A nanobody against a Mammaliicoccus thioredoxin family protein

The surface this nanobody covers is a short helical stretch and the loops and strand segments beside it, on a thioredoxin family protein from Mammaliicoccus. The target sequence may represent a single domain. All structures and binding effects described here come from computation, and none has been measured in a laboratory.

Target sequence: MTKNLLFGSPTCQPCKALKEKLVDLGYEFEYVDCAETPDMAAKYGVMSTPTLIKVDENGATIKRVTGQGAAFAMAQEDK

Starting nanobody (VHH): QVQLVESGGGLAQAGGSLRLSCAASGRTLSDYIVAWFRQPPGKEREFVAAGLWILGRTYYADSVKGRFTISRDNAKNTVYLQMNSLKPEDTAVYYCAARDYSYFGGSEEDTYWGQGTQVTVSS

Structure prediction before any mutation:
Amino acid sequence: MTKNLLFGSPTCQPCKALKEKLVDLGYEFEYVDCAETPDMAAKYGVMSTPTLIKVDENGATIKRVTGQGAAFAMAQEDK
Amino acid sequence: QVQLVESGGGLAQAGGSLRLSCAASGRTLSDYIVAWFRQPPGKEREFVAAGLWILGRTYYADSVKGRFTISRDNAKNTVYLQMNSLKPEDTAVYYCAARDYSYFGGSEEDTYWGQGTQVTVSS
Repeated sequence: MTKNLLFGSPTCQPCKALKEKLVDLGYEFEYVDCAETPDMAAKYGVMSTPTLIKVDENGATIKRVTGQGAAFAMAQEDK
Repeated sequence: QVQLVESGGGLAQAGGSLRLSCAASGRTLSDYIVAWFRQPPGKEREFVAAGLWILGRTYYADSVKGRFTISRDNAKNTVYLQMNSLKPEDTAVYYCAARDYSYFGGSEEDTYWGQGTQVTVSS
């Protein structure tokens, strides 16, 4: 019902590192490339990457954090 | 470098209206995602509205849809937030932020923030 959106971009080294860590953690997420879909970034007010957002079934934000460290911490608590 | 200055905040009655302005200097905002955030007292900063005008798109948080409208005036390099049907829950410091959408990197240093303008809505 809920899902996790990881906002990143091709030029974002912290995003690559975070993505690998979340995979290793077994954390389920959908990767959103802000360069390919700037409308998704605007929709959720993503002003920097990485940003991790948990959304409900209607796409409404339940929780969000920005930055590699905060996002990994959020994922650990959520796992 | 972009500088953003918010204005137009103040005291309003419930049901009233205010219009906030976000004036930019340094560079034009036409290539930017421009967003309004707000920080209610004792709470985290939250997303309010965003404009992606290269695509002709605007977006709103559910709590403000139908009441707030984001718009821009390119000649003045200014983005507005028209706030109608104000509620006490809208009380917050409102910030505008801008990011060049063609350089989505991983650093908050590529995002410009204003200093904020206080909005207080009394019942």

Numbering runs sequentially along each chain and follows no antibody scheme. In the starting model, the binder's CDR2 lies against the target helix around Asp39, Ala42 and Lys43, framework residues cover target Tyr44 and Gly45, and CDR3 reaches target Ser9, Thr11, Met47 and Thr49. Each round makes changes to the binder and is compared with the current lead, the best design up to then.

1. Q: Ser107Asn + Thr111Val would impair recognition of the target. True? A: Not true; recognition is predicted to improve, and this design becomes the current lead. Both positions are in CDR3. Thr111 lies against target Met47 and hydrogen bonds to its backbone, while valine keeps only the packing. Replacing a hydroxyl with a methyl may suit the greasy methionine side chain. Position 107 makes no lasting contact with either residue, but the pair shares the credit.

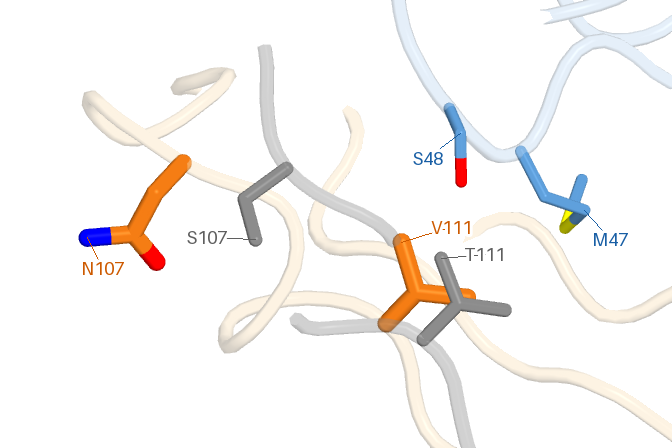
Thr111Val and Ser107Asn near target Met47 and Ser48, with old side chains gray, new ones orange and target residues blue, as in all the close-ups. The close-ups each come from a single predicted structure, whose polar contacts are dashed; the description keeps to bonds found in a majority of the models.

2. Q: Is complex formation with the target favoured or disfavoured by Gly105Gln? A: Neither; predicted formation is essentially unaffected, and the lead stays. This CDR3 glycine only grazes target Ser9 and Thr11. Glutamine makes a backbone hydrogen bond to Thr11, and binder Tyr59 gains contact with target Asp39. There seems to be room for a side chain here, but the added contacts bring no clear benefit.

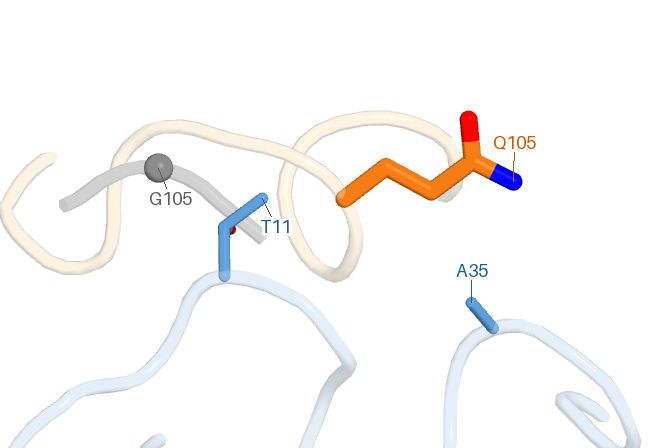
Gly105Gln with target Thr11 and Ala35, the old binder laid onto the new pose.

3. Q: After Tyr59Lys + Tyr103Phe, how well does this binder bind? A: Far less well than before, by prediction, so both changes are dropped. In the lead, Tyr59 of CDR2 rests on target Ala42 and Lys43, while Tyr103 of CDR3 has no stable contact. The variant cannot be placed reliably on the target, so its contacts are unknown. Trading a ring for a positive charge beside Lys43 is the likelier cause, though this round does not separate the changes.

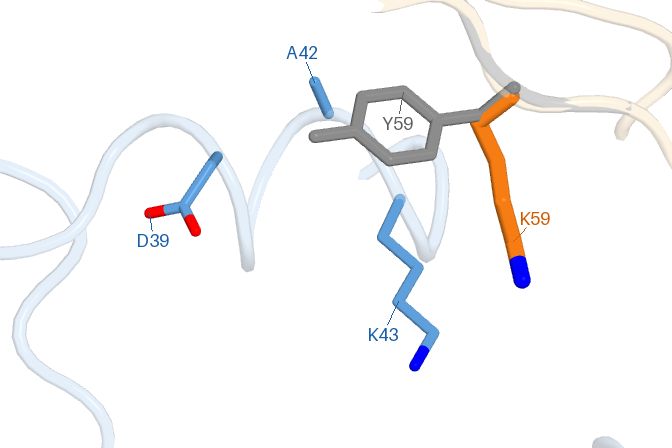
Tyr59Lys with target Asp39, Ala42 and Lys43, the variant laid onto the earlier design's pose.

4. Q: If Leu55Arg were the only difference from the current lead, would binding remain the same? A: No, it is predicted to increase, and Arg55 is carried forward. The CDR2 leucine just brushes target Asp39. Arginine forms a salt bridge with that aspartate and packs against target Pro38. Binder Tyr59 also gains a hydrogen bond to Asp39, while binder Leu52 loses contact with target Ala42. A long, positive side chain plausibly suits this acidic spot better than a hydrocarbon does.

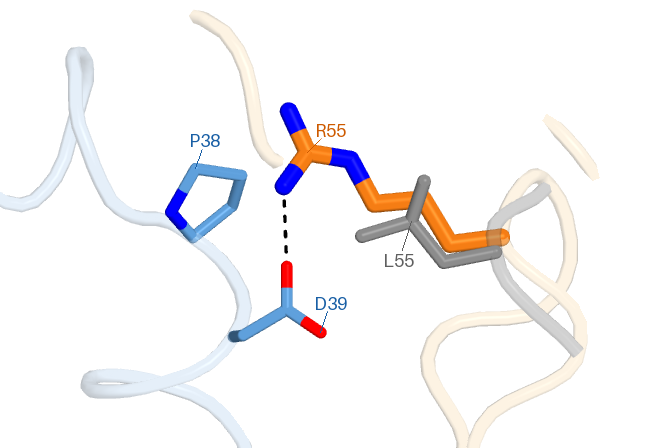
Leu55Arg with target Pro38 and Asp39.

5. Q: Were the binder to carry Leu52Ile, how would it fare against the target relative to the current lead? A: Likely on par with it in predicted binding, so leucine stays. Both side chains sit on target Pro38 and Asp39 from CDR2, and isoleucine also reaches Ala42. The two are equally large and similarly hydrophobic, which may be why their different branching matters little.

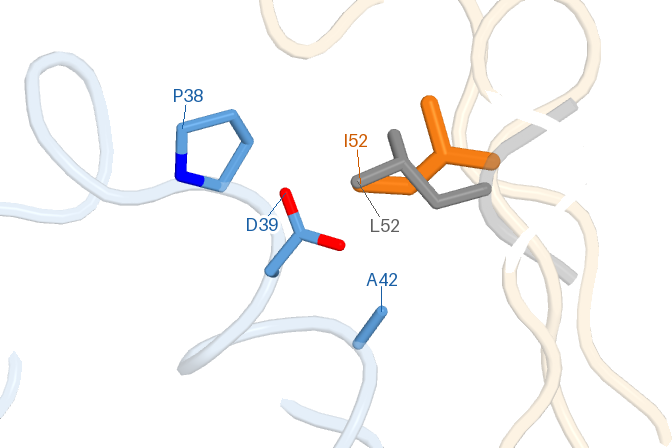
Leu52Ile with target Pro38, Asp39 and Ala42.

6. Q: Leu52Ile + Tyr103Asn would impair recognition of the target. True? A: Not true; modelled recognition stays steady, and neither change is adopted here. Isoleucine again adds target Ala42 to its contacts. Tyr103 only skims target Thr11, asparagine makes no lasting contact, and neighbouring binder Phe104 picks up target Met47. Since Leu52Ile alone is neutral, the ring at 103 appears dispensable.

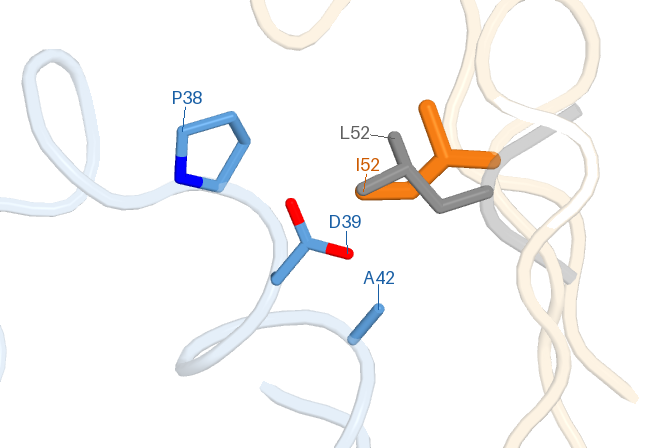
Leu52Ile beside target Pro38, Asp39 and Ala42.

7. Q: Is complex formation with the target favoured or disfavoured by Asp31Thr + Gly105Thr? A: Favoured, in the prediction, and this becomes the current lead. Position 31 in CDR1 has no stable contact before or after. Gly105 only grazes target Thr11 and Cys12, whereas Thr105 makes a backbone hydrogen bond to target Ser9, and binder Phe104 loses its own. Binder Gly106 now hydrogen bonds to target Thr49, backbone to backbone, and binder Glu108 meets target Ser48. On the helix, binder Leu52 replaces Ala50 against target Ala42.

Branched threonine may steady CDR3 in a way that glycine and glutamine do not, but a contribution from Asp31Thr cannot be excluded.

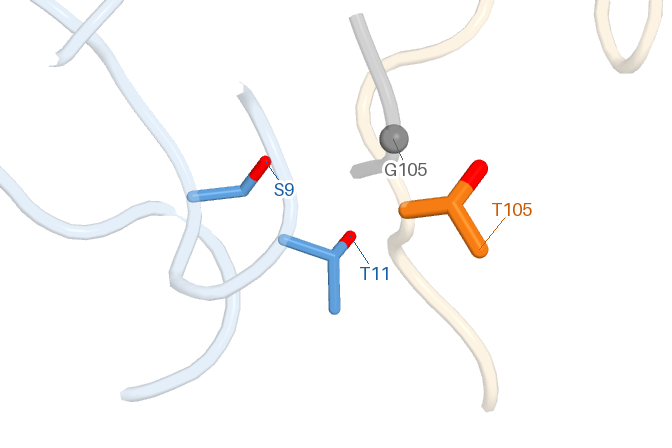
Gly105Thr with target Ser9 and Thr11.

8. Q: After Phe104Met + Gly106Leu, how well does this binder bind? A: Less well than before, the model suggests, and the lead is unchanged. Phe104 sits on target Cys34 and Thr49. Methionine instead touches target Pro10 and makes a backbone hydrogen bond to Thr11. Leu106 keeps the glycine's bond to target Thr49 and packs on Ser9, Cys34, Ser48 and Thr49, partly taking over the ring's place.

Binder Tyr103 gains target Ala35 and Pro38, and binder Arg55 adds packing on Asp39, but binder Thr105 loses its bond to target Ser9. The rearranged loop apparently fits less well despite its new contacts, and either change could be responsible.

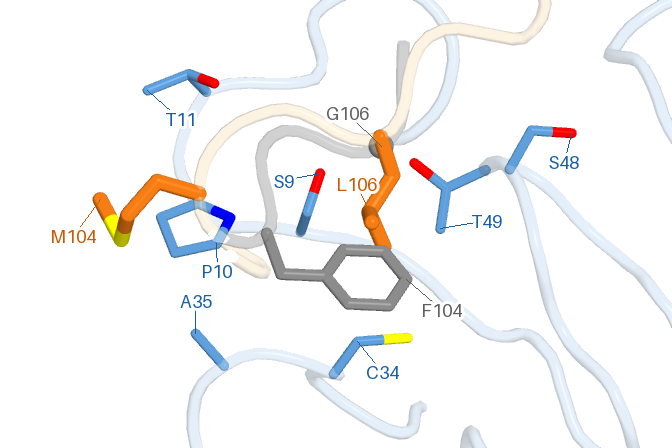
Phe104Met and Gly106Leu with target Ser9, Pro10, Thr11, Cys34, Ala35, Ser48 and Thr49.

9. Q: If Tyr32Phe + Arg57Ser + Arg99Val were the only difference from the current lead, would binding remain the same? A: Yes, it is expected to remain about the same, and none is kept. Position 32 in CDR1 makes no lasting contact either way. In CDR2, Ser57 hydrogen bonds to target Asp39, which arginine only brushes. In CDR3, Val99 still packs on target Met47 but lacks the arginine's hydrogen bond to its backbone.

Binder Ile33, Ala35 and Ala50 gain packing on target Ala41, Met47 and Ala42 respectively. Binder Phe47 loses target Lys43 and Tyr44, and binder Leu52 loses Ala42. Gains and losses may simply cancel.

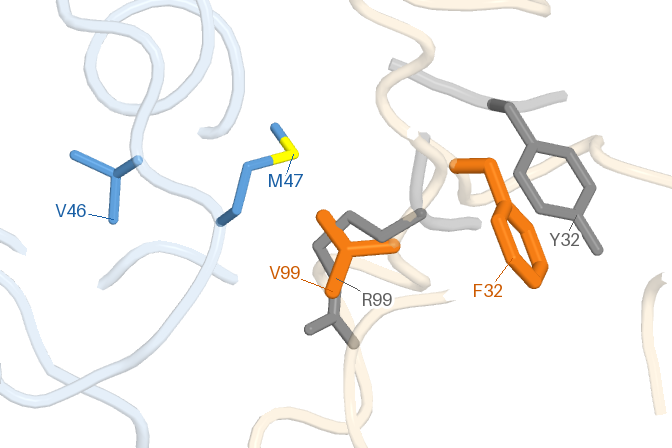
Arg99Val and Tyr32Phe with target Val46 and Met47.

10. Q: Were the binder to carry Arg57Gln + Tyr101Met, how would it fare against the target relative to the current lead? A: Likely level with it in computed binding, so the lead stands. Gln57 gives up a marginal contact with target Asp39. Met101 in CDR3 rests on target Pro38 as the tyrosine does, and binder Phe104 gains target Ser9. The proline seems to accept either an aromatic or a flexible nonpolar partner.

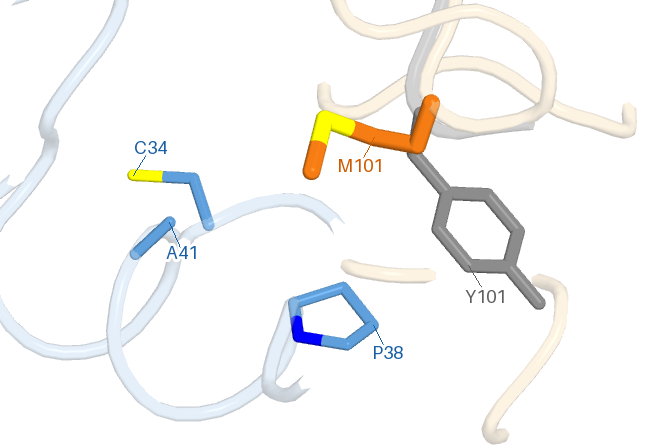
Tyr101Met with target Cys34, Pro38 and Ala41.

11. Q: Tyr59Met would impair recognition of the target. True? A: True, predicted recognition is severely impaired, and tyrosine stays. Tyr59 spans target Asp39, Ala42 and Lys43, while methionine shifts to Lys43 and Tyr44. Binder Phe47 moves off those two residues to target Arg64, binder Ile33 loses target Ala42, and binder Ala35 gains target Met47. This lone change disturbs contacts well beyond itself, suggesting that the tyrosine helps seat the binder on the helix.

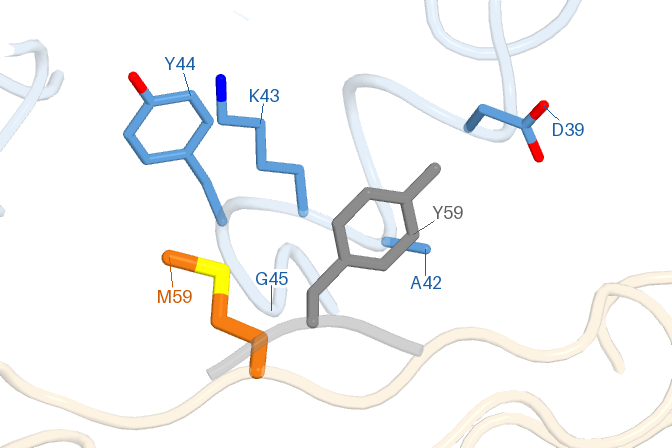
Tyr59Met with target Asp39, Ala42, Lys43, Tyr44 and Gly45.

12. Q: Is complex formation with the target favoured or disfavoured by Trp53Phe + Ile54Ala + Tyr103Asn? A: Favoured, as modelled, and all three pass into the new lead. Neither the CDR2 positions 53 and 54 nor position 103 holds a stable target contact, before or after. Elsewhere, binder Ala50 regains target Ala42 and binder Phe104 gains target Ala41. Smaller side chains may let the loops settle closer, but the contacts do not really explain the result or single out one change.

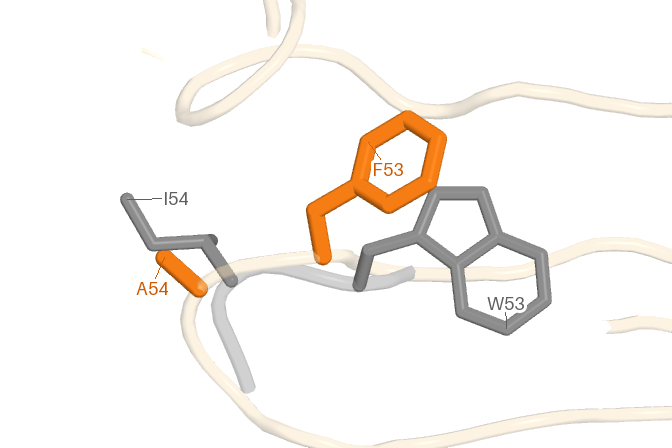
Trp53Phe and Ile54Ala, with no target residue close enough to be drawn.

13. Q: After Tyr59Leu, how well does this binder bind? A: Much less well than before, according to the prediction, and the change is discarded. In this lead, Tyr59 hydrogen bonds to target Asp39 and packs on Asp39, Ala42 and Lys43. Leucine, like methionine, touches only Lys43 and Tyr44. In the binder's framework, Phe37 loses target Gly45 and Phe47 loses Lys43 and Tyr44, while binder Thr105 gains a backbone hydrogen bond to target Thr11. Hydrophobicity alone does not appear to be enough at 59.

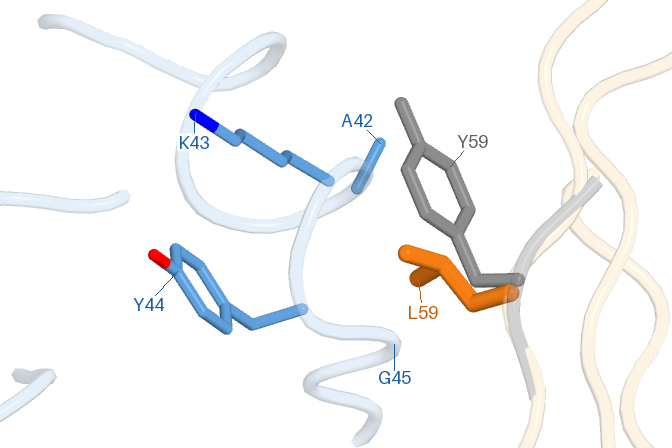
Tyr59Leu with target Ala42, Lys43, Tyr44 and Gly45, the old binder laid onto the new pose.

14. Q: If Tyr59Glu were the only difference from the current lead, would binding remain the same? A: No, it is predicted to decrease sharply, so the lead keeps Tyr59. Glutamate still touches target Ala42 and Lys43 but loses all contact with Asp39 and forms no salt bridge with the lysine. Binder Arg57 loses the salt bridge it makes to Asp39 in this lead, and binder Gly106 loses its bond to target Thr49. Charge repulsion may contribute, but the loss shared with methionine and leucine is that of the ring and its reach to Asp39.

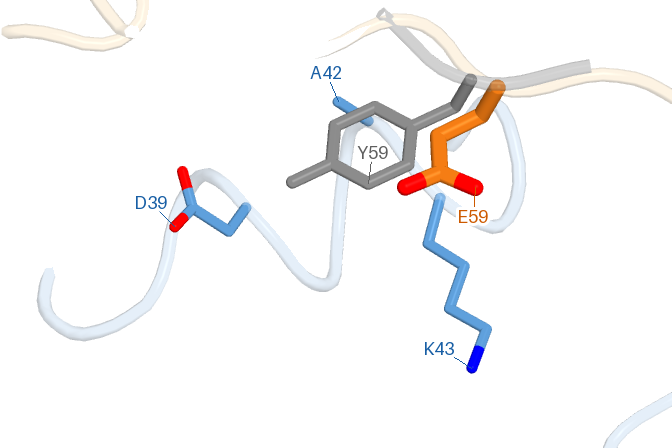
Tyr59Glu with target Asp39, Ala42 and Lys43.

15. Q: Were the binder to carry Ala35Pro + Tyr59Thr, how would it fare against the target relative to the current lead? A: Likely far worse in predicted binding, and neither change is retained. Binder Ala35 in CDR1 just touches target Met47, and proline makes no lasting contact. Thr59 keeps only target Lys43. Binder Phe37, Ala50 and Arg55 lose target Gly45, Ala42 and Pro38 respectively, while binder Phe104 gains target Thr49. The earlier rounds suggest that losing the tyrosine would suffice, although proline could also strain the backbone.

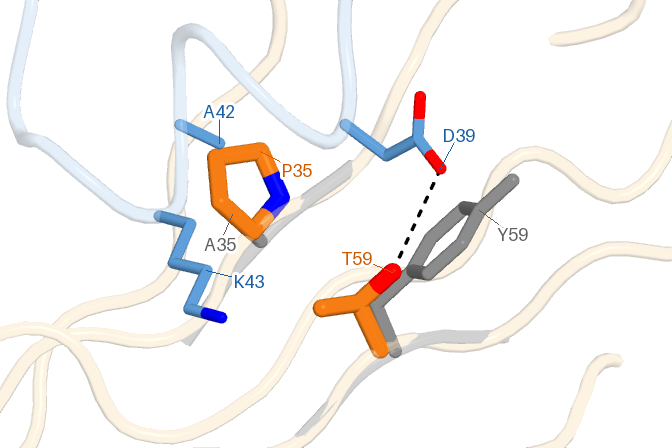
Tyr59Thr and Ala35Pro with target Asp39, Ala42 and Lys43, the old binder laid onto the new pose.

16. Q: Gly106Asn + Glu108Leu would impair recognition of the target. True? A: True, computed recognition is impaired, and the lead holds. Gly106 bonds to the backbone of target Thr49, and Glu108 both packs on and hydrogen bonds to target Ser48. Neither replacement keeps a stable contact. The backbone bond to target Ser9 passes from binder Thr105 to Phe104, and binder Leu52 loses target Ala42.

Leucine's side chain cannot supply the glutamate's hydrogen bond. Both variants that replace Gly106 also lose the Thr105 bond, hinting that glycine supports the loop's shape, though neither tests it alone.

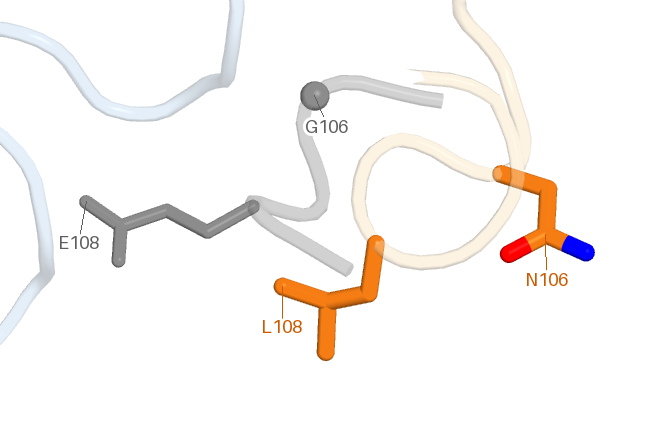
Gly106Asn and Glu108Leu, the old binder laid onto the new pose, with no target residue close enough to be drawn.

17. Q: Is complex formation with the target favoured or disfavoured by Ser102Asn + Asn107Ser? A: Neither; formation is about unchanged in the model, and the lead stays. Position 102 in CDR3 has no lasting contact with either residue, and both residues at 107 only graze target Ser48. Restoring serine at no apparent cost hints that Thr111Val mattered more in round 1, although other positions now differ too.

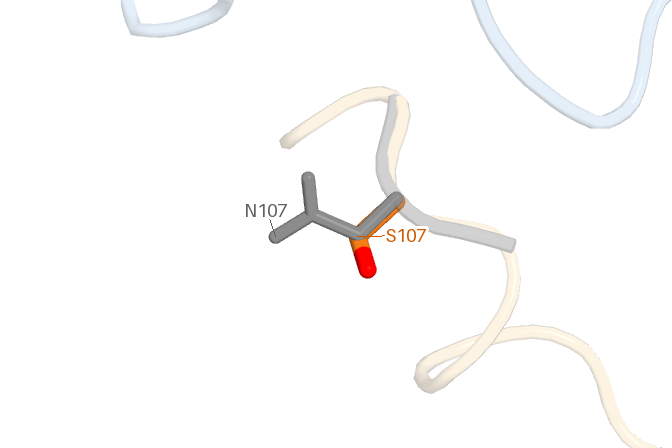
Asn107Ser, with no target residue close enough to be drawn.

The best design overall is the lead from round 12, carrying Asp31Thr + Trp53Phe + Ile54Ala + Leu55Arg + Tyr103Asn + Gly105Thr + Ser107Asn + Thr111Val. It is predicted to bind far better than the starting nanobody, and its interface is modelled with confidence.

Final nanobody: QVQLVESGGGLAQAGGSLRLSCAASGRTLSTYIVAWFRQPPGKEREFVAAGLFARGRTYYADSVKGRFTISRDNAKNTVYLQMNSLKPEDTAVYYCAARDYSNFTGNEEDVYWGQGTQVTVSS

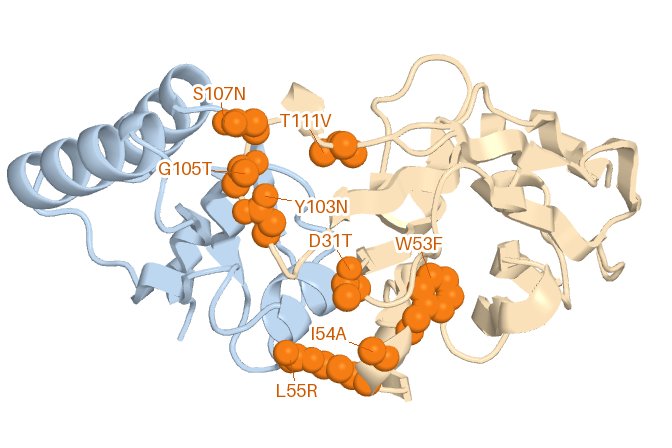
The whole final complex, target pale blue and binder pale orange, with side chains that differ from the start as orange spheres.

What does this target want from a binder? Above all, the predictions favor tyrosine at binder position 59, lying across target Ala42 and Lys43 with a hydrogen bond to Asp39. They also favor arginine at 55 to pair with that aspartate. Arg57 forms a salt bridge there too, but appears replaceable in an earlier lead. Binder positions 52 and 101 accept more than one hydrophobic side chain against target Pro38.

Around target Gly45 and Met47, the favored design offers mostly nonpolar surface through binder Phe37, Phe47 and Val111, with Arg99 bonding to the methionine's backbone. In CDR3 it has an aromatic Phe104 against target Cys34, Ala35 and Ala41, backbone bonds from Thr105 and Gly106 to target Ser9 and Thr49, and a polar Glu108 at target Ser48. The evidence for these CDR3 preferences comes from combined changes and is less certain.

The predictions argue most strongly against aliphatic, charged or small replacements for Tyr59, and more cautiously against enlarging Gly106 while replacing Phe104 or Glu108. Extra contacts alone do not reliably improve predicted binding, particularly when they displace those holding the binder on the helix or CDR3 in place.